User: The target is a nucleotidyltransferase domain-containing protein from Thermaerobacter.

Target sequence: MDEGLRRVFPAAADSEREALGMAVGRVLAEWDELDFALGFGSFFEGLPYRDLDVALHSRDGRPLDEATLAAIGRACERVVRLPVDVVDLVAAPLPLRFWASRGIALLVRNPERLADWKERTWLAYWDMAWMYRQQWRDLVRP

Starting antibody Fv, each chain numbered sequentially: VH: QVQLVQSGAEMKKPGASVKVSCKASGYTYNDSLDHWVRQAPGQGLEWMGWILFAFGRTNYAQKFQDWVTMTRDTSINTAYMELRLRSDDTAVYYCARFTIVSRTEIRSDWGQGTLVTVSS VL: DIQMTQSPSFLSASVGDRVTITCRASQGIGNYLAWYQQKPGKAPKLLIYAASTLARGVPSRFGGSGSGTEFTLTISSLQPEDFATYYCQQNSLESGTFGPGTKVEIK

The predicted pose of the binder on its target:
Amino acid sequence: MDEGLRRVFPAAADSEREALGMAVGRVLAEWDELDFALGFGSFFEGLPYRDLDVALHSRDGRPLDEATLAAIGRACERVVRLPVDVVDLVAAPLPLRFWASRGIALLVRNPERLADWKERTWLAYWDMAWMYRQQWRDLVRP
Amino acid sequence: QVQLVQSGAEMKKPGASVKVSCKASGYTYNDSLDHWVRQAPGQGLEWMGWILFAFGRTNYAQKFQDWVTMTRDTSINTAYMELRLRSDDTAVYYCARFTIVSRTEIRSDWGQGTLVTVSS
Amino acid sequence: DIQMTQSPSFLSASVGDRVTITCRASQGIGNYLAWYQQKPGKAPKLLIYAASTLARGVPSRFGGSGSGTEFTLTISSLQPEDFATYYCQQNSLESGTFGPGTKVEIK
Repeated sequence: MDEGLRRVFPAAADSEREALGMAVGRVLAEWDELDFALGFGSFFEGLPYRDLDVALHSRDGRPLDEATLAAIGRACERVVRLPVDVVDLVAAPLPLRFWASRGIALLVRNPERLADWKERTWLAYWDMAWMYRQQWRDLVRP
Repeated sequence: QVQLVQSGAEMKKPGASVKVSCKASGYTYNDSLDHWVRQAPGQGLEWMGWILFAFGRTNYAQKFQDWVTMTRDTSINTAYMELRLRSDDTAVYYCARFTIVSRTEIRSDWGQGTLVTVSS
Repeated sequence: DIQMTQSPSFLSASVGDRVTITCRASQGIGNYLAWYQQKPGKAPKLLIYAASTLARGVPSRFGGSGSGTEFTLTISSLQPEDFATYYCQQNSLESGTFGPGTKVEIK
């Protein structure tokens, strides 16, 4: 029943992905507690998709509360007119952080902080990848 | 499919430097960890170091710390290893690209090797 | 950097035999251990990483085990194409040191 109600959209054109990414970025910029945000997942990879995946990182390095995440998601949805799934990178497990880190930038208040966060994330993920097989394969959507 | 193609064989004198290139073709992300490994004739494998391709961060084996420089050019998907040569540096030099293909699956791709011969 | 050793340095075995190669690290390395196969004139091929995880496309007759300081590579039924030299490697962000190698000849 739920699968029959889900919409799968065809892959978005490059210009549409760019335009919607910029629109999301403008919405996110109104939230002073955000340092950077990344677009990841099927929409931003140019694949058939169900929603826009948006990863958020707070300026103070603390988790965003649920009310704030919900408000940000709704604000983005009002502008893009598509489902938006928001993820808090401070609270996210490492596999999800790594996947999001390969995404495109939607909001960047300080390029050096984003670059440092990406580098730390990639090194941590390589260290984890060499050490153990993970049972987290379902936590990160391709 | 990913292929790594290395620059051709070199003949050098002690005190010269060599710069070996390793160009990736096929679809790749910039998320690879690229190792350099050498093998002297009739000898085993010797690890020289790695470069985190996207960021240029390196880690060299202690033996090579003052002698090797690893760099890359992300715009042409090419990694470089430059070595200041001594008489005992004759070897085949390999690049090896490690990529995370899925959440935990690692893929290793190797170049064909570059023979560097050092003679006085 | 750590030191890696392998035993035996050389072995000769028949098709169908079970072959075991041992690798020892001079200090604990967790499961940061890879195994490679190298045939003459060719680049090495990754067989196993994280001590026991088979790389894609590697036949199931290959297996790895161990942790800490002692590791083994096992070939459960040796095939003619398994003639090669086998190397262990500490493969971590800290170091990539190789063992000296084990040459396997088919009788």

Advisor: All structures and effects here come from computational predictions of the interface, not from measurements.

User: Should I expect heavy N30D with light N91I to change binding?

Advisor: Yes, predicted binding improves. In CDR-H1, heavy D30 rests against target W122, which the asparagine only grazes. In CDR-L3, light I91 keeps the contact with target W130, plausibly offering its ring a better nonpolar partner. Heavy I100 also gains a backbone hydrogen bond to target R102. Neither mutation can take sole credit, and both enter the template, the best design so far.

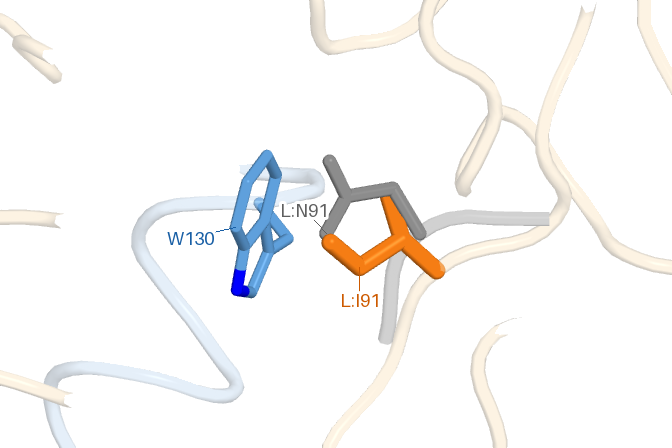
Light N91I beside target W130, with the old side chain gray, the new orange and the target blue. Each close-up shows one of several predicted models, with close polar atoms joined by dashes; only those that persist from model to model count as bonds in the text.

User: Does heavy I100Y with heavy I106L impair binding?

Advisor: No, predicted binding is about the same. In CDR-H3, Y100 keeps the isoleucine's contacts with target F98, R102, Y125 and W126, and adds A129. L106 retains target W126 but loses A129 and W130. Gain and loss may cancel, and the template stands.

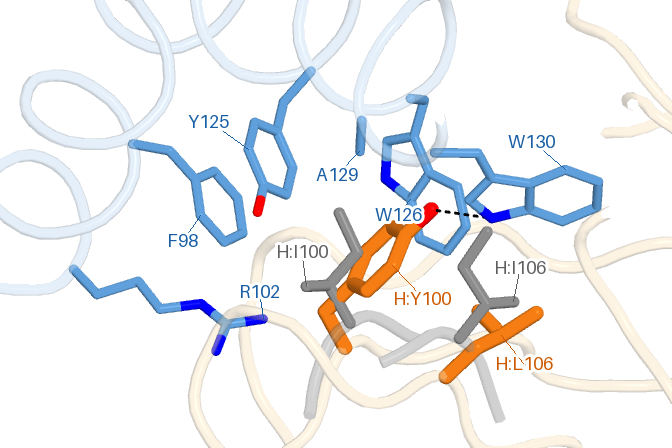
Heavy I100Y and I106L among target F98, R102, Y125, W126, A129 and W130.

User: Would a variant with heavy D31N and R57H beat the template?

Advisor: Probably not; it is predicted to fall short. Neutral N31 loses the salt bridge to target R102 and the contact with target F98. In CDR-H2, H57 has a hydrogen bond to target E119 where arginine has a salt bridge. Giving up both charge pairs is the likely cost.

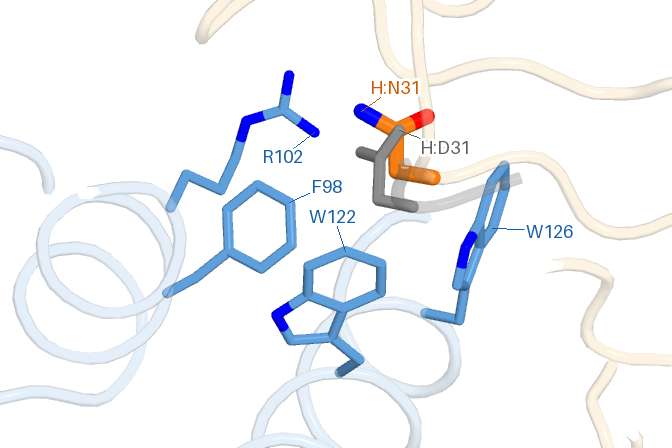
Heavy D31N with target F98, R102, W122 and W126.

User: Should light A55Q change binding or leave it intact?

Advisor: It should leave predicted binding intact. Neither residue at this CDR-L2 position touches the target steadily. Heavy R103 loses its backbone hydrogen bond to target Y125 at no evident cost. The template keeps alanine.

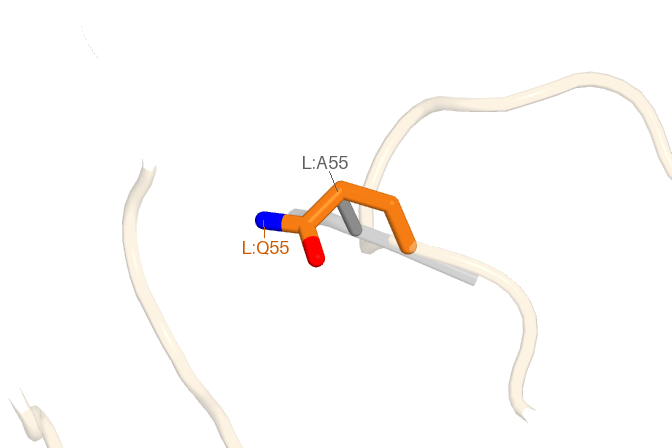
Light A55Q, with no target residue close enough to draw.

User: Do heavy R103I and light L93R weaken binding?

Advisor: Yes, in the predictions. In CDR-H3, I103 touches target P95 instead of W99 and lacks the backbone bond to Y125. In CDR-L3, R93 still meets target L123 and D127, adding a salt bridge to the latter. Heavy I100 loses its bond to target R102, so the new charge pair may not offset a disturbed CDR-H3.

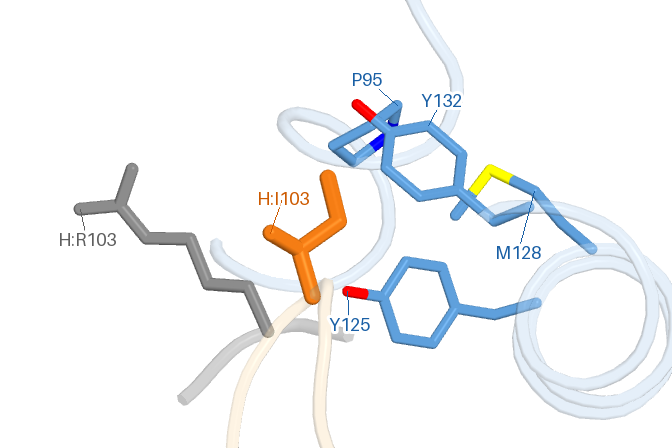
Heavy R103I near target P95, Y125, M128 and Y132, with the old binder laid onto the new pose.

User: If light I91G were built, would it outdo the template?

Advisor: Probably not; modelled binding is worse. Isoleucine lies against target W130, while glycine, with no side chain, hardly reaches it. Heavy I100 also loses its bond to target R102. This lone mutation suggests that nonpolar bulk beside W130 helps seat the antibody.

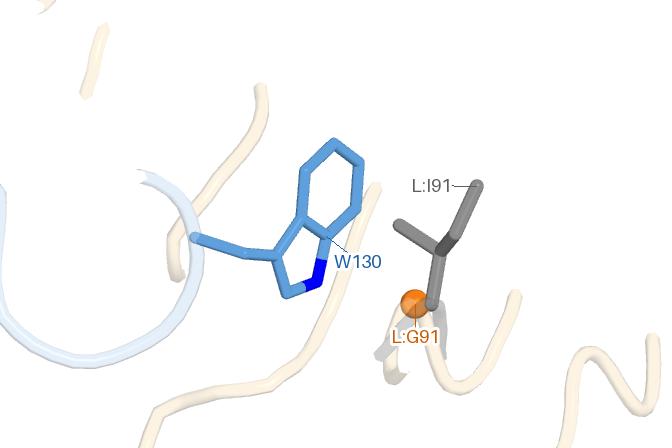
Light I91G beside target W130.

User: Should I expect heavy R57L with light L93S to alter binding?

Advisor: Yes, for the worse, as modelled. Heavy L57 still touches target L123 but cannot form the salt bridge to E119. Light S93 trades leucine's packing against target L123 and D127 for hydrogen bonds to D127. These apparently fail to repay the losses, though either mutation could be responsible.

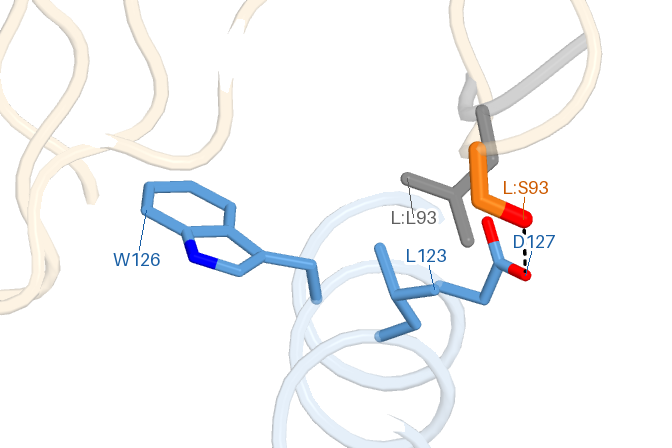
Light L93S with target L123, W126 and D127.

User: Does heavy S108A with light A55Q impair binding?

Advisor: No, it improves predicted binding, and both join the template. Neither position contacts the target steadily, before or after. Yet heavy S102 and R103 gain backbone hydrogen bonds to target R133, and heavy I100 reaches target W99, while the bond to target Y125 goes. Since A55Q alone is neutral, S108A or the pairing probably acts indirectly, perhaps by reshaping CDR-H3.

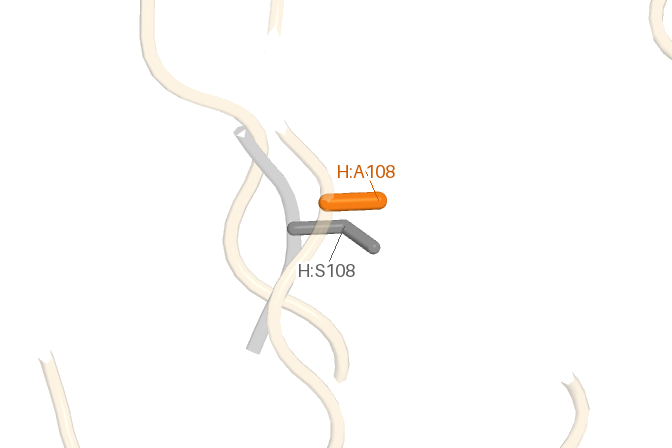
Heavy S108A, with no target residue close enough to draw.

User: Would heavy R57Y beat this template?

Advisor: Very unlikely; it is predicted to be far worse. Arginine pairs with target E119 and lies along L123, whereas tyrosine yields no reliable pose, so its contacts are unknown. Histidine, leucine and tyrosine all appear in poorer variants, suggesting that the positive charge matters.

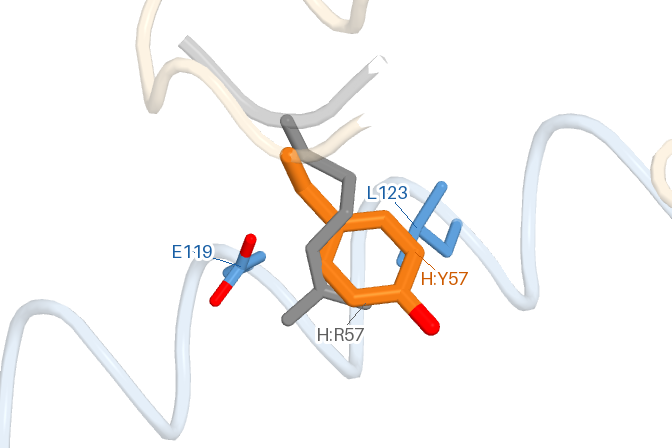
Heavy R57Y near target E119 and L123.

User: Should heavy L52K leave binding intact?

Advisor: No, predicted binding falls sharply. This CDR-H2 leucine sits against target L123, and with lysine the complex cannot be modelled confidently. Burying a charge in a hydrophobic contact is a plausible cause.

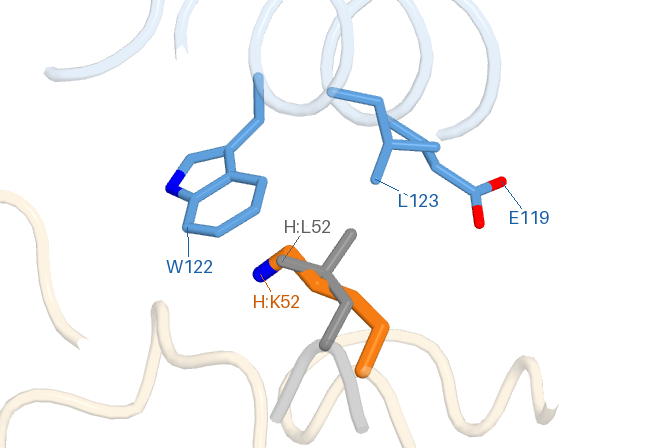
Heavy L52K near target E119, W122 and L123.

User: Do heavy F98W and I100M hurt binding?

Advisor: Yes, modelled binding is weaker. In CDR-H3, W98 keeps phenylalanine's contact with target W126 and adds W130. M100 retains target F98, W99 and Y125 but loses W126 and the backbone bond to R102. Heavy S102's bond to target R133 also disappears. The larger ring or the flexible methionine may unsettle the loop.

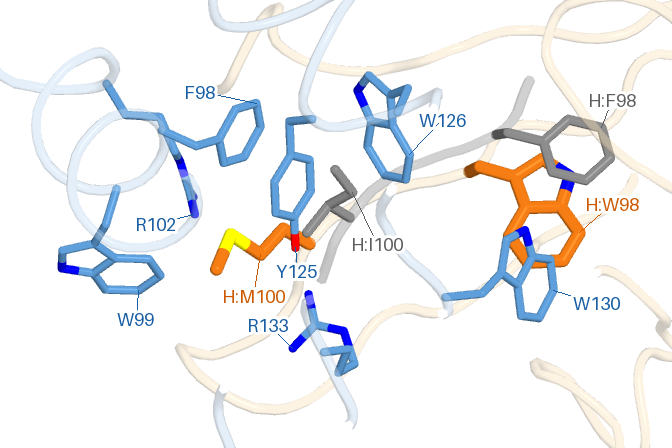
Heavy F98W and I100M among target F98, W99, R102, Y125, W126, W130 and R133.

User: Would heavy Y29E with light Y49S surpass the template?

Advisor: Probably not; predicted binding drops. In CDR-H1, E29 replaces tyrosine's packing against target R102 with a salt bridge. In the light framework, S49 gives up tyrosine's contacts with target W130 and R133. One new charge pair seemingly cannot replace two aromatic surfaces, though their separate costs are unclear.

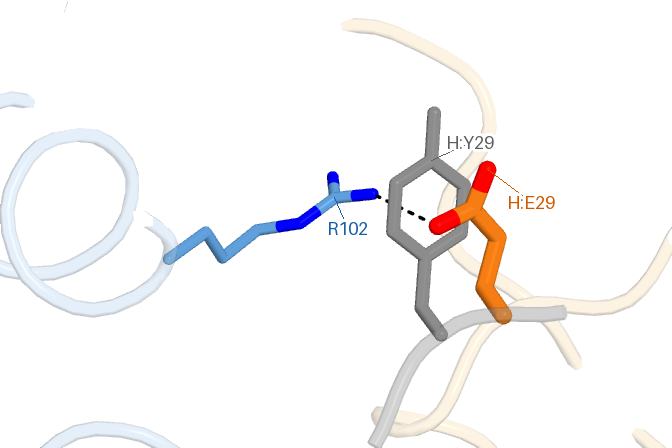
Heavy Y29E beside target R102.

User: Should I expect heavy T99S to change binding?

Advisor: Yes, for the better in the predictions, so it enters the template. Threonine and serine alike only brush target W126 from CDR-H3, and heavy R103 loses its backbone bond to target R133. The contacts do not explain the gain.

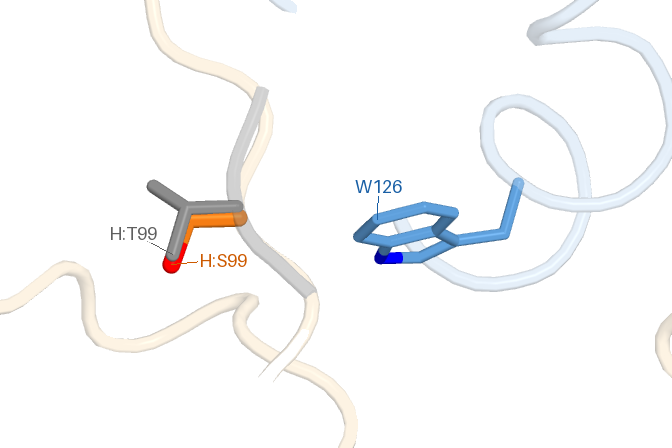
Heavy T99S near target W126.

User: Does heavy Y29S impair binding?

Advisor: Yes, predicted binding is far worse. Tyrosine lies against target R102, which serine scarcely reaches, and heavy I100 loses its bond to that arginine. With glutamate also appearing in a poorer variant, the ring may hold R102 in place, perhaps through a cation–π interaction.

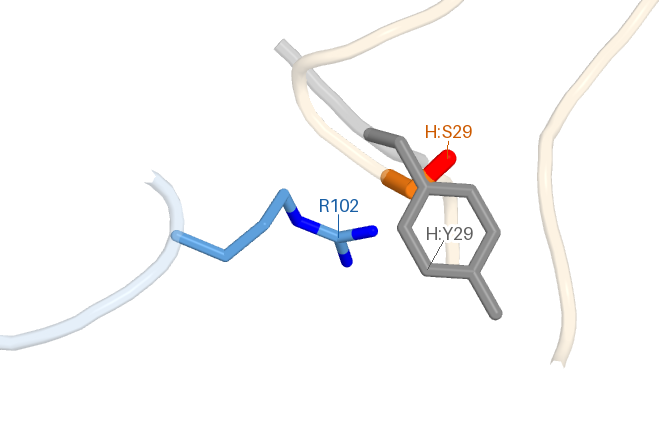
Heavy Y29S beside target R102.

User: Which design is best overall, and what does this target want?

Advisor: The best carries heavy N30D, T99S and S108A with light A55Q and N91I. It is predicted to bind far better than the start, with a confidently modelled interface.

Final sequence: VH: QVQLVQSGAEMKKPGASVKVSCKASGYTYDDSLDHWVRQAPGQGLEWMGWILFAFGRTNYAQKFQDWVTMTRDTSINTAYMELRLRSDDTAVYYCARFSIVSRTEIRADWGQGTLVTVSS VL: DIQMTQSPSFLSASVGDRVTITCRASQGIGNYLAWYQQKPGKAPKLLIYAASTLQRGVPSRFGGSGSGTEFTLTISSLQPEDFATYYCQQISLESGTFGPGTKVEIK

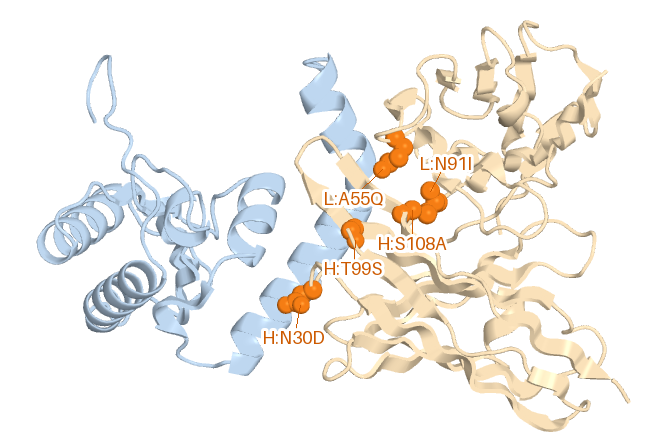
The final complex, target pale blue and binder pale orange, with mutated side chains as orange spheres.

The predictions favor nonpolar and aromatic cover for the target's helical face: heavy L52 and light L93 at target L123, heavy F55 at W122, heavy F98 and I100 at W126, and light Y49 and I91 at W130. They also favor an acid at heavy 31 and an aromatic ring at heavy 29 for target R102, plus arginine at heavy 57 for target E119. Small residues at heavy 99 and 108 seem to help indirectly.

They disfavor removing those charges, putting lysine at heavy 52, or shrinking heavy Y29 or light I91. Variants that gain a salt bridge or hydrogen bond while surrendering established packing are also predicted to bind worse.